The target was a HIRAN domain-containing protein with the sequence: MKFLQRLLSKPAPPRVLAIRLFGPGNFDIEVSPLSTKSLDAFWKATSNEWTRKDEERHLYQRQSDAALVSDTEHRLPNAIRVEIAGKTIGHLSHNDALRLHRRICELGYDRIHSICLANLVGRPGFWDVTLDFNPNLADTKPASSEAGS

The starting minibinder had the sequence: MSPREKRLAFIARLREYAEKLGFEVYGQYESPQSSILFMKFKDRIYVNATIYYLKDGSFMLVIITEYEASILTEKDLDKLLEKAKKVLEKLAQ

Modelled complex:
């Protein structure tokens, strides 16, 4: 039905992988100075869990939910921004973004809007952020199987 | 009620309203400090809503779409729900 497909050639909405992603995985995120203030505020607002060891080391640990969102307005193609508590804290590295994008495309998706676990390690002003999700997406349902349901 | 129980009760109310508006709720997850709801509207908009309990006794709800985030904070869960309903109504337009 090529003629009918031309009549329906209006862009289909993007297929979005919008799920909870699980580990194991380890993706370091470079946190800008501006994002550090957002992380400080988030940590202060949510943390009641200090240990004596953390205080002695001046090193705090916290887990958070992080959003992985396709950033179509970014300079680089297939960029994936990372948000914590609704604030952008950085992007996946270019290589990690390409790898993840390639994988979601293999599964039939065009974009990602997913949640994973993030580990925040550091102290106010100096946070290291590591995302914990499996980039292979082995347990993720292909988009074609969703359409066939 | 514990903070976790309060988060879950809130998510149930939000889910009920979202479904009334025509959202499809397709996932609900728990993390140690948050409760997460995944929903979509007519395959057009994908939304996640995450509620946190803050140490000052308030609740923070973060509603994220592909394009924007809404951050709502209230001590009164009924007030929080009223604000969340307005956000969902706008997204469903």
């Amino acid at each position: 039905m090529k003629f009918l497909q031309r009549l329906l050639s209006k862009p289909a909405p993007p297929r979005v992988l919008a799920i909870r992603l699980f580990g194991p995985g380890n993706f370091d995120i470079e946190v800008s100075p501006l994002s550090t203030k957002s992380l400080d505020a988030f940590w202060k607002a949510t943390s009641n869990e200090w240990t004596r060891k953390d205080e002695e080391r001046h090193l705090y640990q916290r887990q958070s939910d992080a959003a992985l969102v396709s950033d179509t307005e970014h300079r680089l193609p297939n960029a994936i921004r990372v948000e914590i508590a609704g604030k952008t804290i950085g992007h996946l590295s270019h290589n990690d973004a390409l790898r993840l994008h390639r994988r979601i495309c293999e599964l039939g998706y065009d974009r990602i809007h997913s949640i994973c676990l993030a580990n925040l390690v550091g102290r106010p002003g100096f946070w290291d952020v590591t995302l914990d999700f499996n980039p292979n997406l082995a347990d993720t349902k292909p988009a074609s199987s969703e359409a066939g349901s | 009620m514990s903070p976790r129980e309060k988060r879950l009760a809130f998510i149930a109310r939000l889910r009920e309203y979202a479904e009334k508006l025509g959202f499809e709720v397709y996932g609900q997850y728990e993390s140690p400090q948050s409760s997460i709801l995944f929903m979509k509207f007519k395959d057009r908009i994908y939304v996640n809503a995450t509620i946190y309990y803050l140490k000052d006794g308030s609740f923070m709800l973060v509603i994220i779409t592909e394009y924007e985030a809404s951050i709502l904070t209230e001590k009164d869960l009924d007030k929080l729900l009223e604000k969340a309903k307005k956000v969902l109504e706008k997204l469903a337009q």

All structures and changes in binding were predicted computationally, and none was confirmed by measurement.

L8Y/S34G/F38L was tried first, and modelled binding to the target dropped sharply. In the starting design, binder F38, on strand 2, lay against target A18, I19, R20 and I115, and binder S34 hydrogen-bonded to target D65. L8, in the binder's first helix, made no stable contact. The variant could not be placed reliably on the target. Loss of the ring or the hydroxyl may have been responsible, but this design did not separate them.

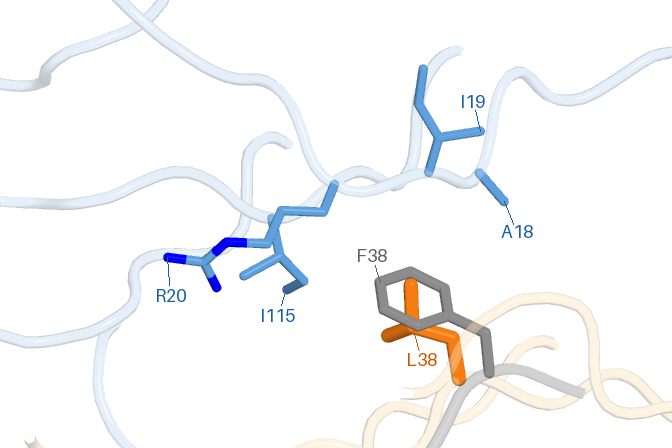
Close-up of F38L with target A18, I19, R20 and I115, showing the old side chain in gray, the new one in orange and target residues in blue. Only one of the repeated predictions is pictured each time, with dashes for its possible hydrogen bonds; the description keeps to bonds found in a majority of the models.

The next design carried I36R. Its predicted affinity for the target worsened greatly. Binder I36, on strand 2, had rested against target D65 and I115. Although arginine could in principle pair with the aspartate, no dependable complex emerged, suggesting that a long, charged side chain fitted poorly where a compact hydrophobic one had sat.

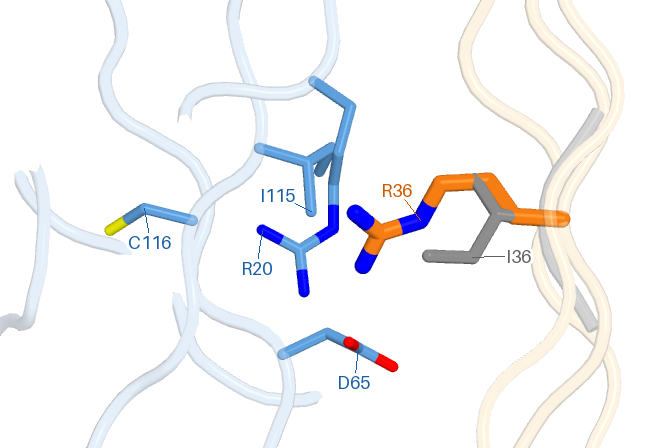
I36R, laid onto the earlier design's pose, with target R20, D65, I115 and C116.

For M60S, computed affinity showed a steep decline from the current lead, still the starting design. Binder M60 had reached from strand 4 to F42 on a target helix. The variant's position was uncertain, but serine was probably too short and polar to cover that aromatic ring.

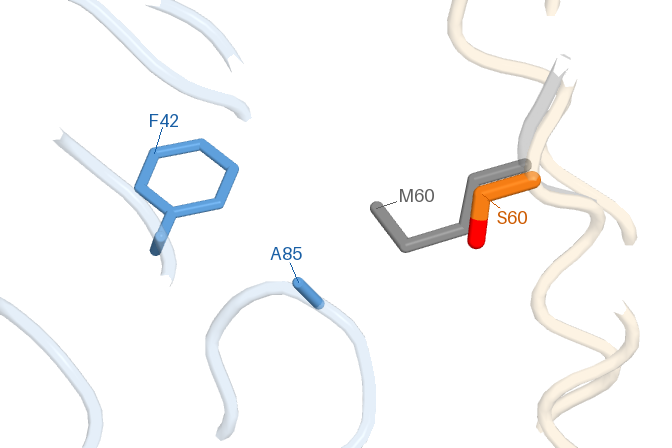
M60S with target F42 and A85.

When Y26I/S34M/F38Y was tried, binding fell heavily in the model. Binder Y26, on strand 1, had leaned on target A18 and hydrogen-bonded to its backbone, at the same patch that held binder F38. The mutations removed the ring at 26, took away the serine that bonded to target D65, and added a hydroxyl at 38. With no credible bound structure, the loss could not be assigned to any one of them.

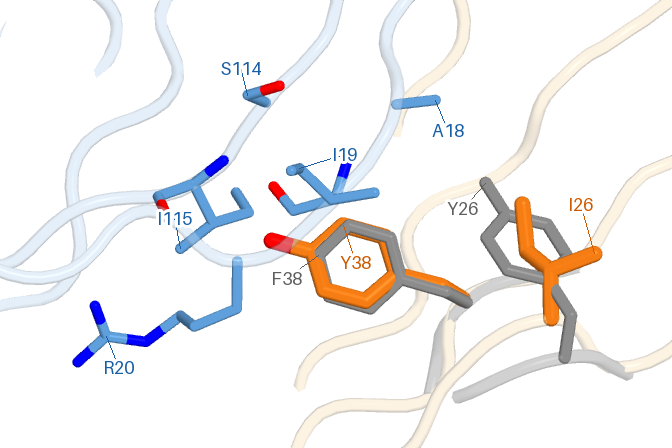
F38Y and Y26I, laid onto the earlier design's pose, with target A18, I19, R20, S114 and I115.

F38L was then made alone. Predicted affinity was far worse, and the binder had no well-defined placement. Leucine kept the hydrophobic character of the position but apparently could not replace the broad, flat ring lying across target A18, I19, R20 and I115. This mutation was therefore sufficient to explain the first design's result, although that did not show L8Y or S34G to be harmless.

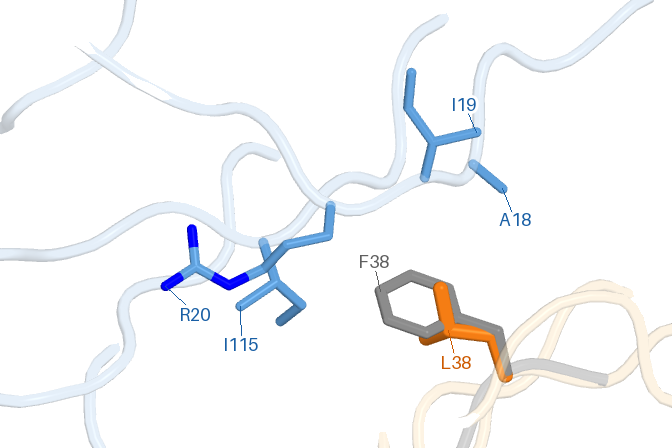
F38L, laid onto the earlier design's pose, with target A18, I19, R20 and I115.

The affinity computed for Y29Q/I36R/Y46L lay far below that of the current lead. Binder Y29, on strand 1, had covered target R20 and F22, while binder Y46, on strand 3, had covered target V16 and A18. The new contacts could not be established. Because I36R had been very damaging by itself, the cost of losing either tyrosine remained unknown.

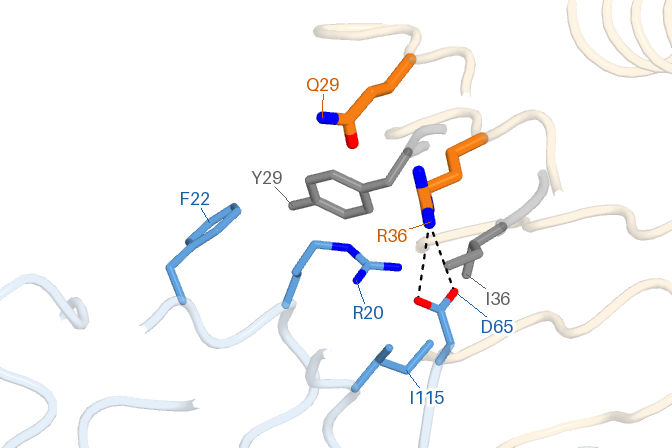
I36R and Y29Q with target R20, F22, D65 and I115.

V62Y was tried, and predicted binding dropped markedly. Binder V62, on strand 4, had sat against A85 in a target loop. Contact between such small side chains implies closely approaching surfaces, so a tyrosine ring may have found no room, although the variant gave no trustworthy structure in which to check this.

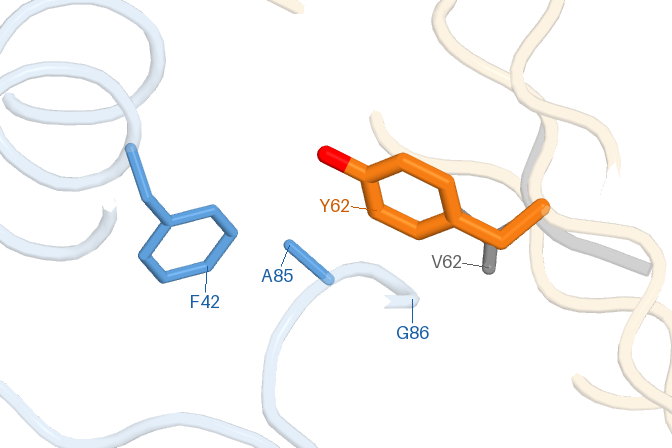
V62Y with target F42, A85 and G86.

The following design introduced T65Q. Modelled affinity worsened severely, and no clear binding mode remained. T65, in the binder loop after strand 4, had only grazed target R81 and H113, so its contacts did not explain the result. The β-branched threonine may instead have helped to shape the loop.

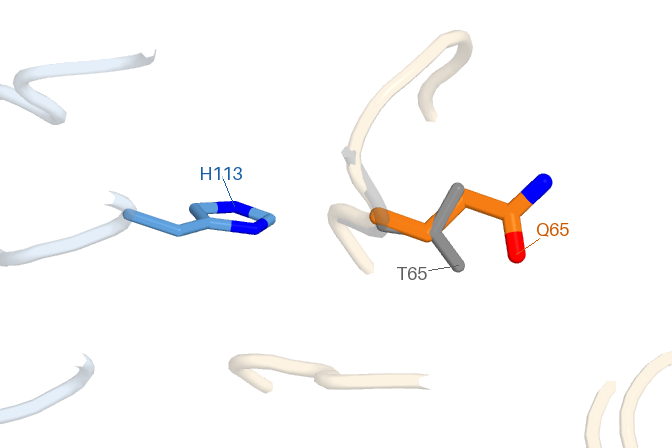
T65Q with target H113.

With K55A, predicted affinity showed no real departure from the current lead. Binder K55 lay in a loop and formed a main-chain hydrogen bond with the backbone of target A45. Alanine preserved this bond, which probably explained why the lysine side chain was dispensable. The mutation was not retained.

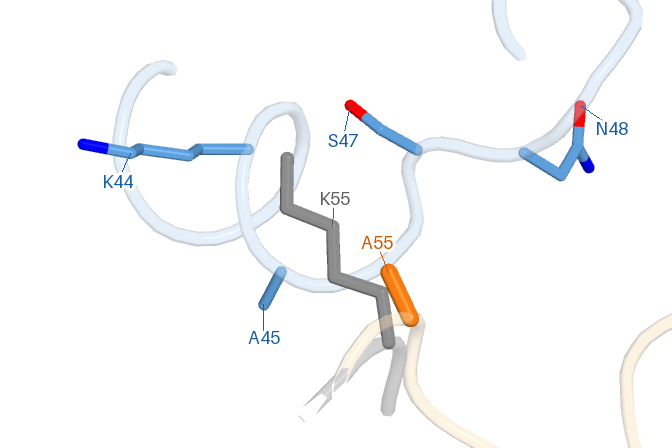
K55A with target K44, A45, S47 and N48.

S34D/F38A/V62N was tried next, and binding fell steeply according to the model. Aspartate put a negative charge where serine had bonded to target D65, alanine removed the ring from the patch around target I19 and I115, and asparagine brought a polar amide to the site facing target A85. Each was plausibly unfavorable, but no reliable complex was obtained and their shares were unresolved.

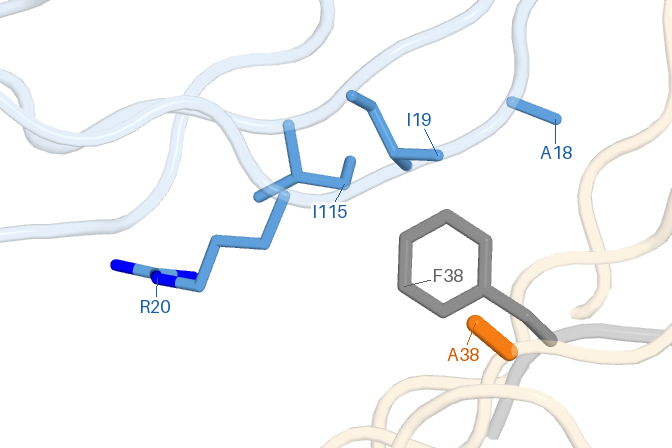
F38A with target A18, I19, R20 and I115.

I64E was then introduced into the starting design. Predicted affinity for the target improved greatly. Binder I64, on strand 4, had rested on target H113 and made a backbone hydrogen bond to it. The glutamate kept neither contact and lay near target E83, where like charges would ordinarily repel. The contacts thus offered no explanation for the gain. This design became the current lead.

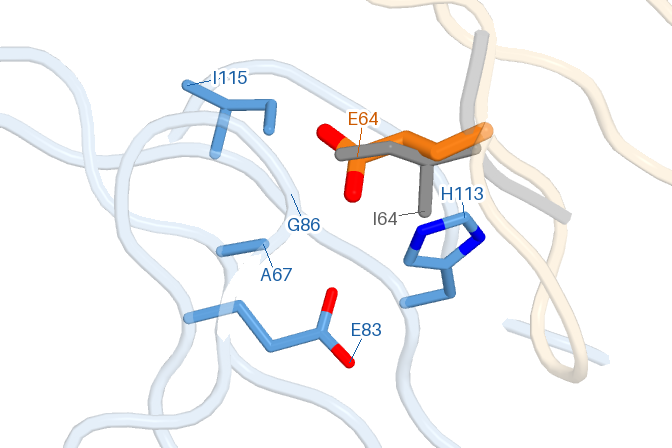
I64E with target A67, E83, G86, H113 and I115.

Adding Q33L gave an improvement in computed affinity over the current lead. In that lead, binder loop residue Q33 had touched target W50 and hydrogen-bonded to the backbone of target Q63. Leucine settled instead against target F42, N48 and S64. Nonpolar contact with the phenylalanine ring presumably outweighed the lost hydrogen bond, and Q33L was carried forward with I64E.

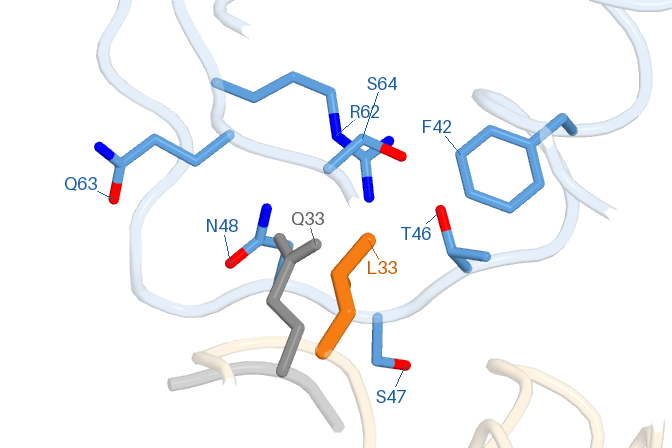
Q33L with target F42, N48, R62, Q63, S64 and their neighbors.

P3V/N48F/E64Q was tried on this background, and modelled binding rose. Binder N48, on strand 3, had hydrogen-bonded to target H113 and touched I115, whereas phenylalanine spread across target A18, H113, S114 and I115. Glutamine at binder position 64 removed the negative charge near target E83 and made only light contacts, while helical position 3 had no lasting contact before or after. Elsewhere, binder P32 and K55 lost their packing against target W50 and A45, respectively. Broader packing at 48 and relief of repulsion at 64 were both reasonable explanations, but neither was isolated. All three mutations entered the current lead.

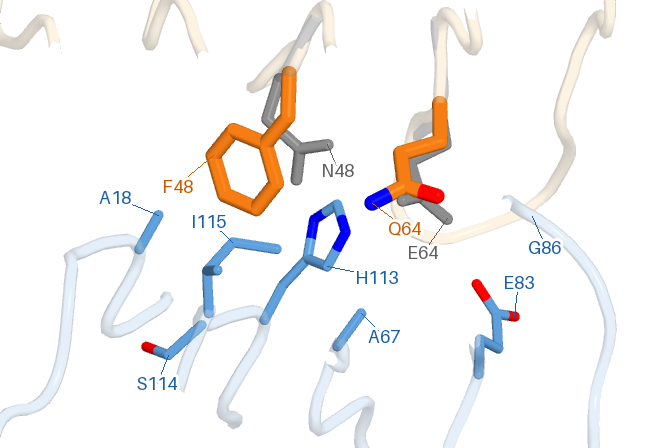
N48F and E64Q with target A18, A67, E83, G86, H113, S114 and I115.

The next design added S31Y/F38Y/K55Y. Predicted affinity was roughly maintained. On binder strand 1, Y31 exchanged the serine's hydrogen bond to target D65 for one to R20, and lay against target R20, D65, I115 and L117. Binder Y38 kept contact with target I19, R20 and I115 but lost A18, and binder Y55 kept its backbone bond while reaching target N48. The binder also gained a backbone hydrogen bond between its E30 and target R20, and its P32 met target Q63 and L117. Gains may have offset losses, but tyrosine at 38 was at least tolerated in this setting. The current lead was unchanged.

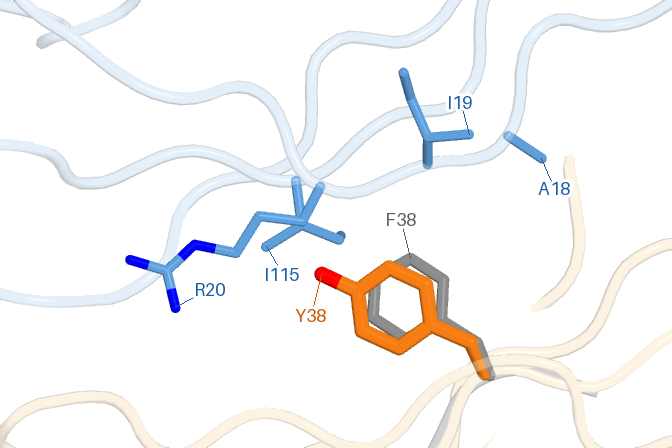
F38Y with target A18, I19, R20 and I115.

For F48R/M60E/A69I, the model indicated a large decline in affinity from the current lead, with no settled orientation on the target. Arginine replaced the ring covering target A18 and H113 to I115. Glutamate replaced a methionine that by then only brushed target A85, and isoleucine added bulk on binder strand 5, where alanine had fitted against target G86. Burial of charge, crowding or both could have been responsible.

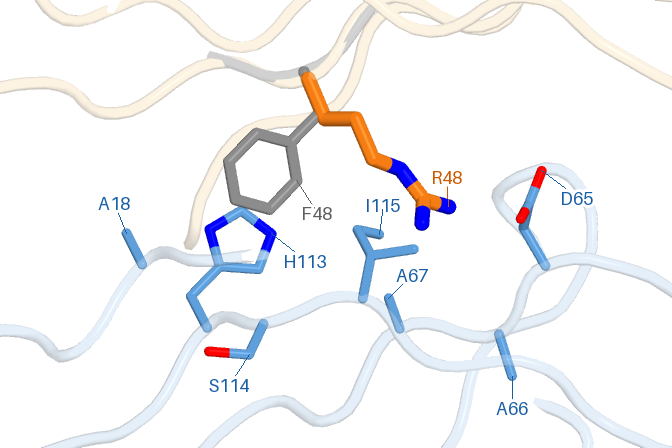
F48R, laid onto the earlier design's pose, with target A18, D65, H113, S114, I115 and their neighbors.

K55L was tried, and predicted binding held about steady. Leucine preserved the backbone bond to target A45 and added contacts along target A45, T46, S47 and N48, with no evident benefit. As with alanine and tyrosine, the position appeared to act through its main chain. The lysine was kept.

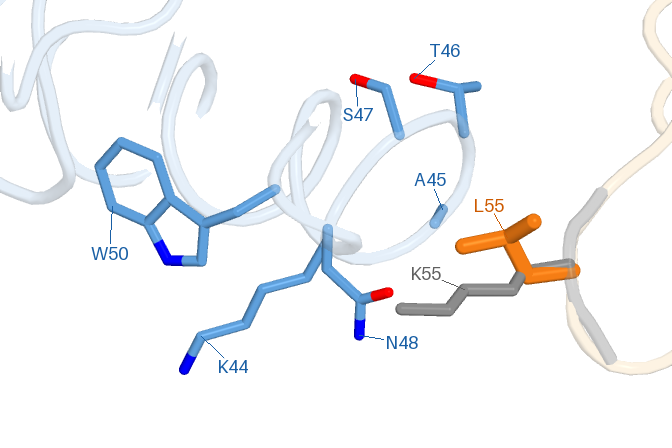
K55L with target K44, A45, T46, S47, N48 and W50.

Another design combined F38K/F48L/Y52I. Computed affinity worsened drastically, and the binder could not be positioned with any certainty. The mutations removed both rings that lay against target A18 and I115, together with the strand 3 tyrosine that met target F42. Given the earlier effect of F38L, lysine at 38 was a likely contributor, although the other substitutions may also have mattered.

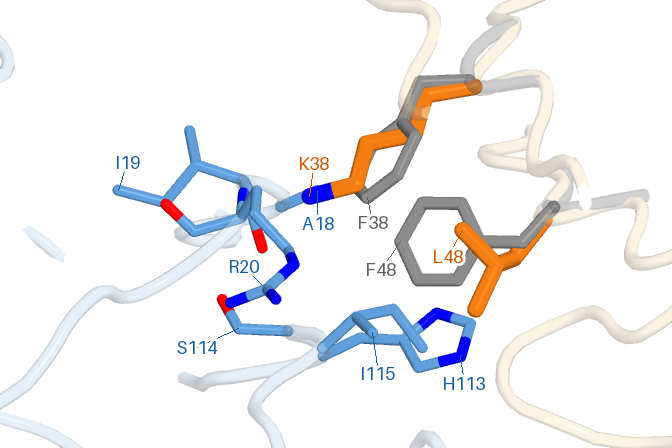
F38K and F48L, laid onto the earlier design's pose, with target A18, I19, R20, H113, S114 and I115.

The best design overall differed from the start by P3V/Q33L/N48F/I64Q, position 64 having passed through glutamate. It was predicted to bind far better than the starting design, and its interface was modelled with confidence.

Its sequence was: MSVREKRLAFIARLREYAEKLGFEVYGQYESPLSSILFMKFKDRIYVFATIYYLKDGSFMLVIQTEYEASILTEKDLDKLLEKAKKVLEKLAQ

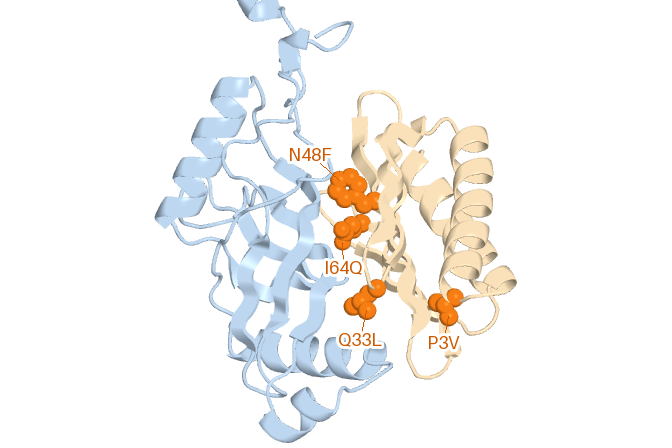
The whole final complex, with the target in pale blue, the binder in pale orange and the side chains that differ from the start as orange spheres.

Taken together, the predictions favored a binder sheet that laid aromatic side chains over the target surface formed by V16, A18 to R20, F22 and H113 to I115. The evidence was clearest at binder position 38, where leucine could not stand in for phenylalanine. Binder F48 extended this cover as part of a favorable combination, and Y26, Y29 and Y46 surrounded it, though none was varied alone. Around target F42, the predictions favored nonpolar contact from binder L33 and Y52, with methionine retained at nearby position 60. Compact hydrophobic residues suited binder positions 36 and 62, and possibly 69.

Polar contacts completed the modelled interface: binder S31 and S34 bonded to target D65, binder E66 and Y67 engaged target R111, and the backbone of binder position 55 paired with target A45 whichever side chain was tried. Designs with glutamate or glutamine at binder position 64 were favored over the isoleucine-bearing start, for reasons the contacts left unclear. Within the binder, the predictions argued against losing the ring at 38, placing arginine at 36, shortening 60 to serine, enlarging 62 to tyrosine or exchanging T65 for glutamine.